Shaping a nanobody against translation initiation factor IF-1

The target was IF-1, a small protein that helps bacteria begin translation, from Candidatus Parcubacteria bacterium. The starting design was a nanobody with no clearly defined seat on it. All structures and binding changes here were predicted by computation, and none was confirmed by measurement.

Target sequence: MSNQDKEGKIILNGIVIESLPDTHFRVQLEDGAVLLAYMSGKMKYNRIRIYVGDKVEIELDSYGGKPKLIRRK

Starting nanobody: QVQLQESGGGLVQAGGSLRLSCAASGRFGDSYGWGWFRQAPGKEREFVAAVFSIGGITYNADSVKGRFTISRDNAKNTVSLQMNSLKPEDTAVYYCAAMFFNTSSGDYHYYWGQGTQVTVSS

Computed backbone of the complex, before any changes:
């Protein structure tokens, strides 16, 4: 199993299934779970555009909170 | 609501092994995932290992990879952490956690146990 946990963070793979206001997205994970994720500040700064159907990486913080979309594949 | 009860902590020599257990009650079966976290004095709580309800996918922090194994028993509503090849730097209070996903807000939240002390002597 490829473990992307660096610095205590969990990285999950998913597919964007819905685009929402304020750079939020519904993302379906490989296992069927659906998370509401928001675009990282780095991606917003670089003006990355995310569309329904895109494969993405989602970061979960060790303290909880909102999942963060950190990469388009 | 979820109630978590840890056990199995203690004092162990470097190179030794220890098995932590966490029993859960309430709506534990609805959790998105289960995990172990640890906190050493003066440090922030850090992730150790997780297992997710969907697919049974497991994750380990790099610092414990190859040495610690998380497992769950859905019938008994328990999660365990087998810790091998223990090092003094593994000394910490270990917390069992259950993670729940809020579909409306998009947030996920951890419910925490009370913690169990693990001390690894050199």
């Amino acid at each position: 199993m490829s473990n992307q946990d660096k610095e205590g963070k969990i990285i999950l793979n998913g597919i964007v299934i819905e685009s929402l206001p304020d750079t939020h997205f519904r993302v379906q994970l490989e296992d069927g779970a659906v998370l509401l994720a928001y675009m990282s500040g780095k991606m917003k700064y670089n003006r990355i555009r995310i569309y329904v159907g895109d494969k993405v990486e989602i970061e979960l913080d060790s303290y909880g909170g909102k999942p963060k979309l950190i990469r388009r594949k | 609501q979820v109630q978590l009860q840890e056990s199995g902590g203690g004092l162990v020599q470097a190179g030794g092994s220890l098995r932590l257990s966490c029993a859960a009650s309430g709506r534990f079966g609805d959790s998105y995932g289960w995990g172990w976290f640890r906190q050493a004095p003066g440090k922030e709580r850090e992730f150790v290992a997780a297992v997710f309800s969907i697919g049974g996918i497991t994750y380990n922090a790099d610092s414990v990879k190859g040495r610690f194994t998380i497992s769950r028993d859905n019938a008994k509503n328990t999660v365990s952490l087998q810790m091998n090849s223990l090092k003094p730097e593994d000394t910490a209070v270990y917390y069992c956690a259950a993670m729940f996903f809020n579909t409306s807000s998009g947030d996920y939240h951890y419910y925490w146990g009370q913690g169990t002390q693990v001390t690894v002597s050199s």

Numbering is sequential along each chain, with no antibody scheme. Mutations are always in the binder, and each candidate was compared with the template, the best design up to that point.

Candidate 1. The G55K, S104G, G106S variant was predicted to keep roughly the same affinity. These CDR2 and CDR3 mutations left its placement uncertain, with no reliable contacts to interpret. The starting design remained the template.

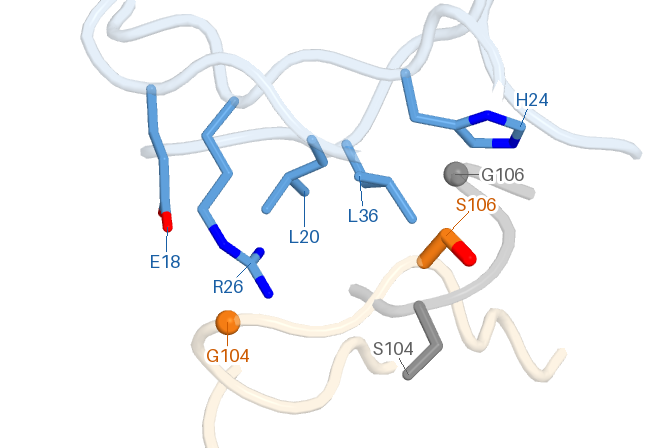
G106S and S104G near target L20, H24, R26 and L36, with old side chains gray, new ones orange and target residues blue. These views use one predicted model apiece and draw its polar contacts as dashes; only those that persist from model to model count as bonds in the text.

Candidate 2. When Y32V, I54K and G55D went into the binder, predicted affinity fell. They removed an aromatic ring from CDR1 and added two charges to CDR2. With neither design firmly placed, contacts could not explain the drop, and the mutations were discarded.

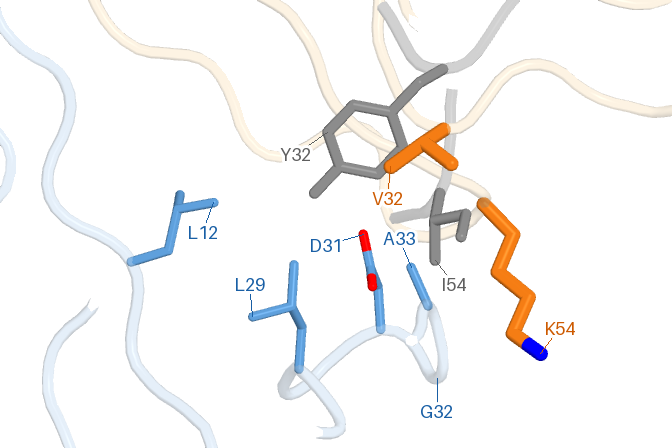
Y32V and I54K with target L12, L29 and D31.

Candidate 3. The A50N, Y59Q, F101N form was predicted to grip the target less tightly. Polar amides replaced a methyl group and two rings in CDR2 and CDR3. Losing nonpolar surface may have hurt, but the pose remained unresolved. The template stood.

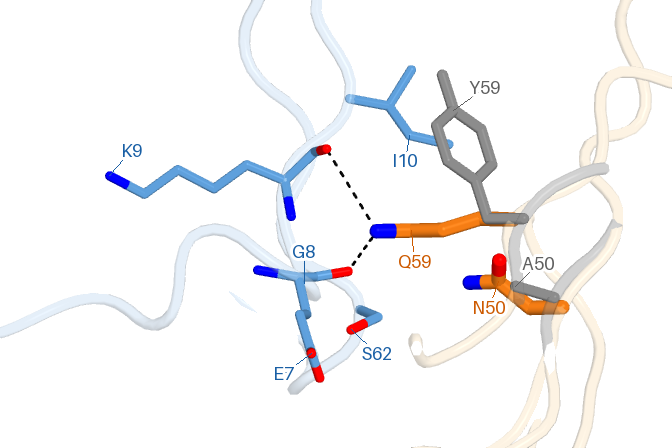
Y59Q and A50N with target G8, I10 and S62.

Candidate 4. For G106S with Y110V, both in CDR3, computed affinity went up. A defined pose emerged, with S106 against target H24 and L36, and V110 brushing target G64. Shedding the bulky tyrosine may have let the loop settle, since G106S had brought no gain alongside other mutations in candidate 1, though neither was tested alone. This became the template.

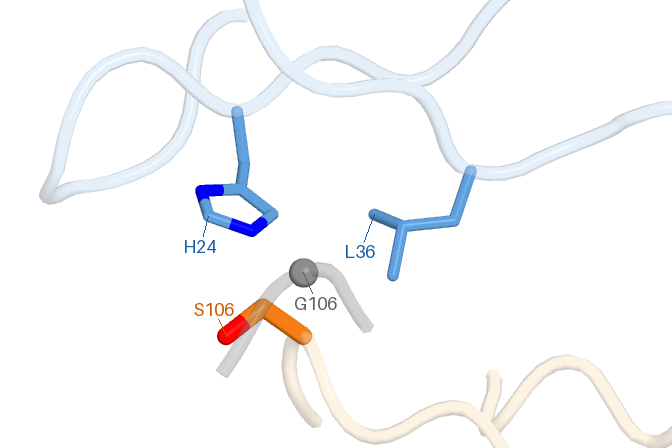
G106S with target H24 and L36.

Candidate 5. The F52K, Y59P, T103I variant lost a great deal of predicted affinity. In the template's CDR2, F52 had rested on target L29, L35 and L60, and Y59 on target I10 and L12. In CDR3, T103 had made a backbone hydrogen bond to target R26. The variant had no dependable pose, plausibly because lysine and proline were poor substitutes for rings on a greasy surface. It was dropped.

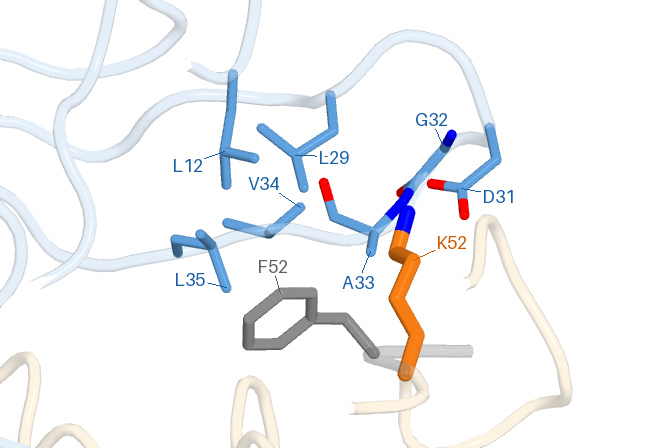
F52K overlaid on the template's pose, with target L12, L29 and L35.

Candidate 6. With I57V, F101L and S105A in the binder, predicted affinity rose sharply. In CDR2, V57 kept the backbone hydrogen bond and contact with target D31 and added target E30. In CDR3, L101 touched only target L35, where phenylalanine had also reached L36 and P67. A105 lay against target H24, replacing a backbone hydrogen bond to target R26.

The pose shifted too. Framework Q39 gained a hydrogen bond to target Y63, and R45 gained contact and a backbone hydrogen bond with target S62, while F37 and E44 lost some packing on that target loop. Three smaller side chains may together have allowed a better overall fit. All were carried into the new template.

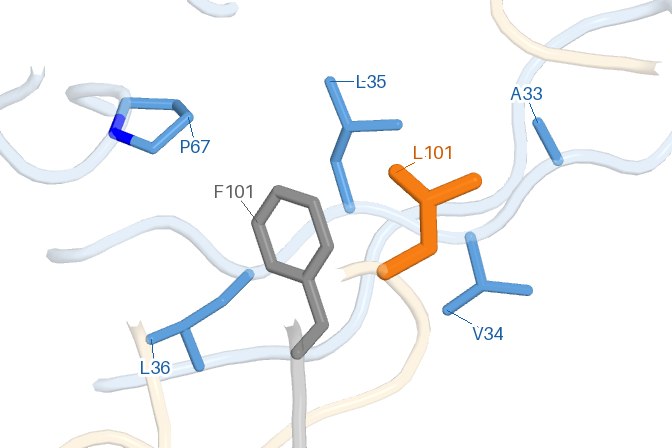
F101L with target L35, L36 and P67.

Candidate 7. The G33L, I54S, D107S form was predicted to hold on far less tightly. None of these positions had made steady contact before. Now L33 in CDR1 met target L12, S54 hydrogen-bonded to target D31, and S107 touched target G65. But the binder shifted, losing framework hydrogen bonds to target S62 and Y63 and bringing its E44 near the like-charged target E7. Those costs apparently outweighed the new contacts, and the template stayed.

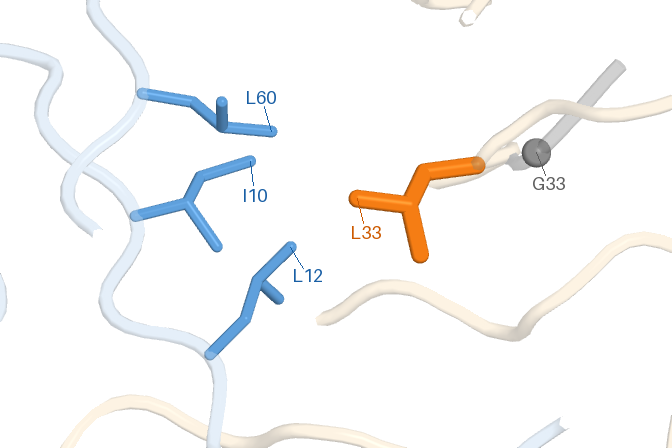
G33L with target I10, L12 and L60.

Candidate 8. For G33L, F52L and I54S, computed affinity was far down. L33 reached target I10 and L12, while S54 made no steady contact. F52 had spanned target L12, L29, L35 and L60, but leucine reached only L29 and D31. The same framework bonds vanished as in candidate 7, suggesting that their shared mutations might have displaced the binder. Nothing was kept.

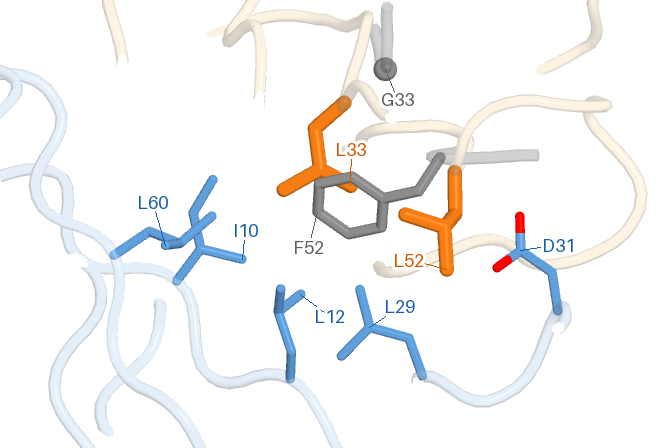
F52L and G33L with target I10, L12, L29 and L60.

Candidate 9. The F52Y, G56Q, S104T variant suffered a large predicted loss of affinity and was set aside. Its placement became uncertain. G56 had only grazed target D31, and S104 target L20, R26 and L36. Tyrosine's hydroxyl may have suited the leucine patch poorly, though bulkier side chains at either light contact could also have interfered.

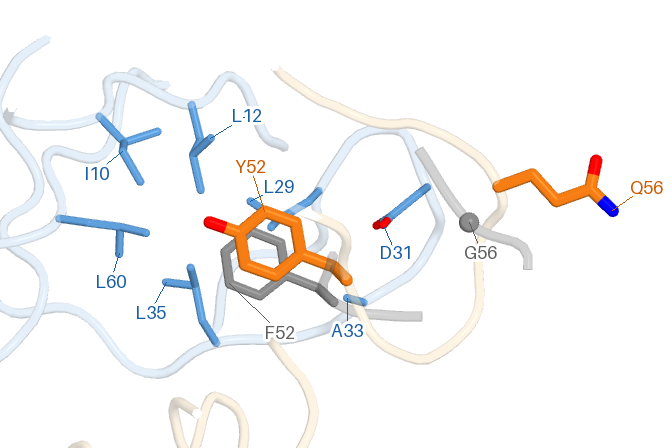
F52Y and G56Q with target L12, L29, D31 and L35.

Candidate 10. When N102D, A105H and Y108F entered CDR3, predicted affinity plunged. N102 had paired backbone to backbone with target V34, and A105 had touched target H24. Y108 had lain against target L36, G65, K66 and P67, hydrogen-bonding to the backbone of target G64 and G65. Phenylalanine lacks the hydroxyl, one possible reason no clear pose survived. The template was unchanged.

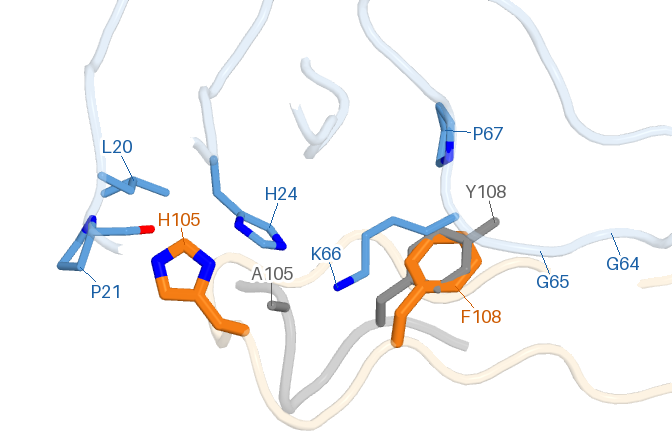
Y108F and A105H with target H24, G64, G65 and P67.

Candidate 11. The F52L, M99V form had a much weaker predicted grip and could not be placed reliably. M99 in CDR3 had bridged target L35 and P67, adjoining the patch under F52. Both replacements were hydrophobic but shorter, so reach may have mattered as much as greasiness. Neither was retained.

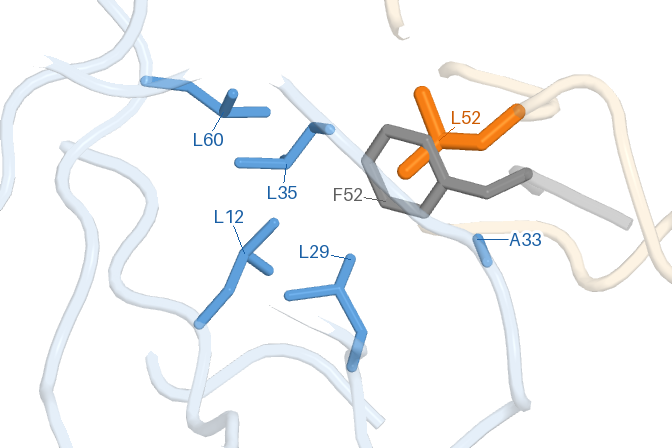
F52L with target L12, L29, L35 and L60.

Candidate 12. For S53T with Y59L, computed affinity dropped steeply. S53 had hydrogen-bonded to target D31, and Y59 had covered target I10 and L12. Threonine's extra methyl might have crowded that bond, or leucine might have covered too little, but no trustworthy pose remained to show which. The template held.

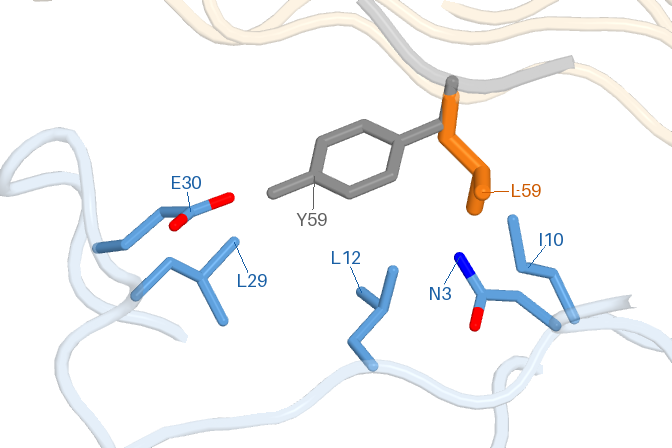
Y59L overlaid on the template's pose, with target I10 and L12.

Candidate 13. The F52M, A105K, Y108T variant was predicted to lose much of its affinity. M52 left the leucine patch for target I10, and K105 traded target H24 for a glancing touch on L36. T108 still bonded to target G65 and touched P67, but lost G64, L36 and K66. The binder shifted, and new contacts from its Y32 to target L29 and D31 seemingly could not offset these losses and the broken framework bonds. It was passed over.

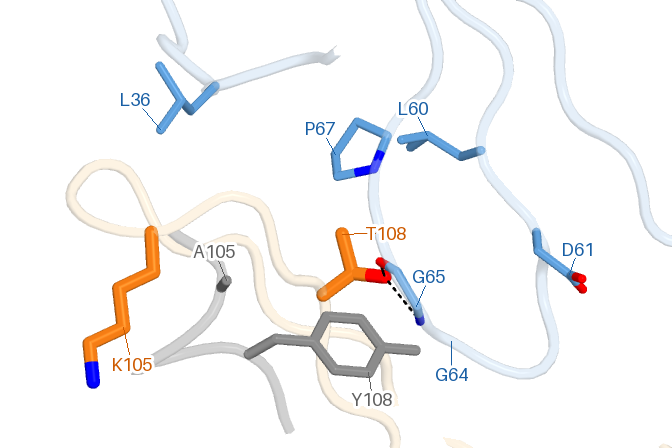
Y108T and A105K with target L36, G64, G65 and P67.

Candidate 14. Putting Y59I, T103P and Y108A into the binder sent predicted affinity far lower and left the pose undefined. Two interface rings were gone. T103 had touched target L36 and made a backbone hydrogen bond to target R26, and proline may have distorted that stretch of CDR3. The template stayed.

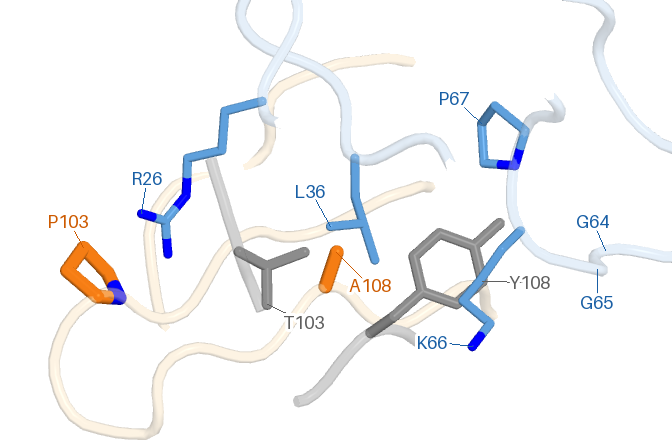
Y108A and T103P overlaid on the template's pose, with target R26, L36 and P67.

Candidate 15. The F52L, I54S form was expected to grip much less tightly, and it found no settled position. This was candidate 8 without G33L, so that mutation was not needed for a large loss. Because I54 had made no steady contact, removing the F52 ring from the target's leucines seemed the likelier cause. Both mutations were discarded.

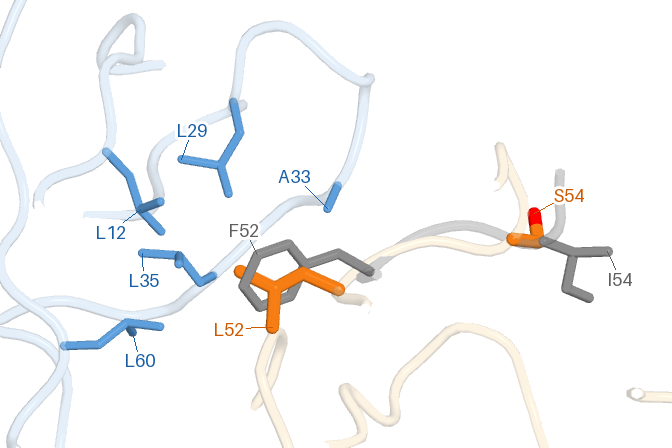
F52L and I54S with target L12, L29, L35 and L60.

Candidate 16. For S53D with Y108F, the affinity prediction was sharply down, and the pose was again unclear. Aspartate put a negative charge where serine had bonded to the acidic target D31, while phenylalanine removed the hydroxyl that probably bonded to the target's G64 and G65 backbone. Either could have been responsible, and neither was kept.

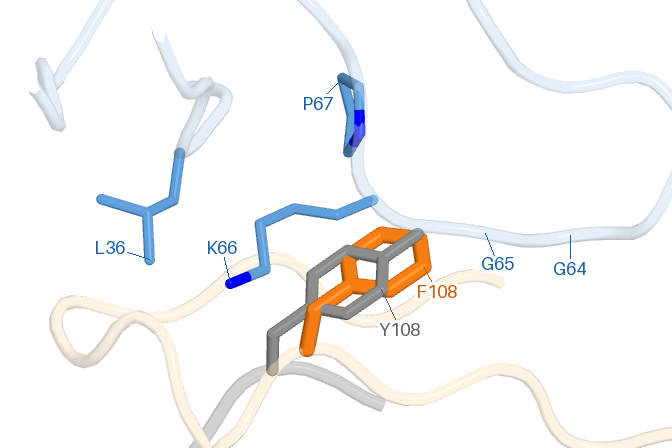
Y108F with target L36, G64, G65 and P67.

Candidate 17. The S53Q, T103V, Y108V variant lost heavily in predicted affinity and had no reliable placement. Glutamine may have been too long for the bond to target D31. The valines removed a hydroxyl at the position contacting target R26 and the ring spanning target L36 to P67. The template stood.

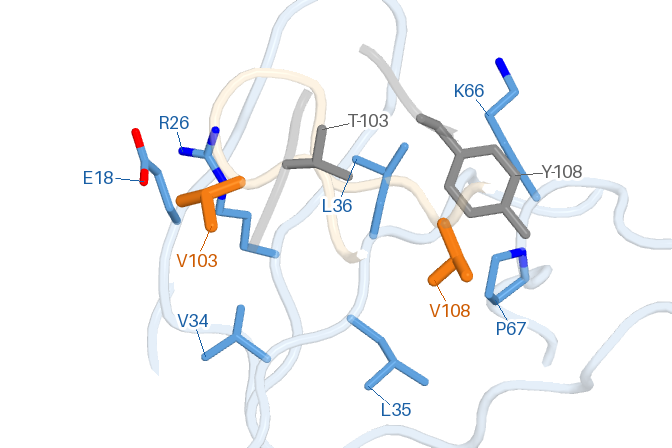
Y108V and T103V overlaid on the template's pose, with target R26, L36 and P67.

The best design overall was candidate 6, carrying I57V, F101L, S105A, G106S and Y110V. It had a confidently modelled interface and far better predicted binding than the start.

Final nanobody: QVQLQESGGGLVQAGGSLRLSCAASGRFGDSYGWGWFRQAPGKEREFVAAVFSIGGVTYNADSVKGRFTISRDNAKNTVSLQMNSLKPEDTAVYYCAAMFLNTSASDYHVYWGQGTQVTVSS

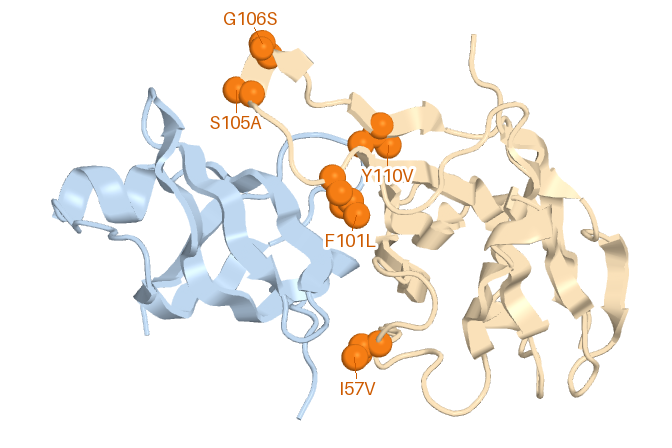
The final complex, with the target pale blue, the binder pale orange and side chains that differ from the start as orange spheres.

What did this target want? Mutations always came in groups, so preferences at single positions are inferences. The predictions favored covering its hydrophobic face with binder F52 on target L12, L29, L35 and L60, binder Y59 on target I10 and L12, and binder M99 and L101 on target L35. They also favored binder Y108, offering both a ring and a hydroxyl to the target's G64 to P67 loop.

Around that core, the favored binder had a small, neutral S53 bonding to target D31, backbone bonds from N102 and T103 to target V34 and R26, and compact side chains at 57, 105 and 110. Its framework mattered too, with Q39, E44, R45 and W112 meeting target S62 and Y63, and F47 meeting target G8 and I10. The predictions argued against replacing binder F52, Y59 or Y108, enlarging positions 33, 53 or 105, and gaining loop contacts at the expense of the framework's hydrogen bonds.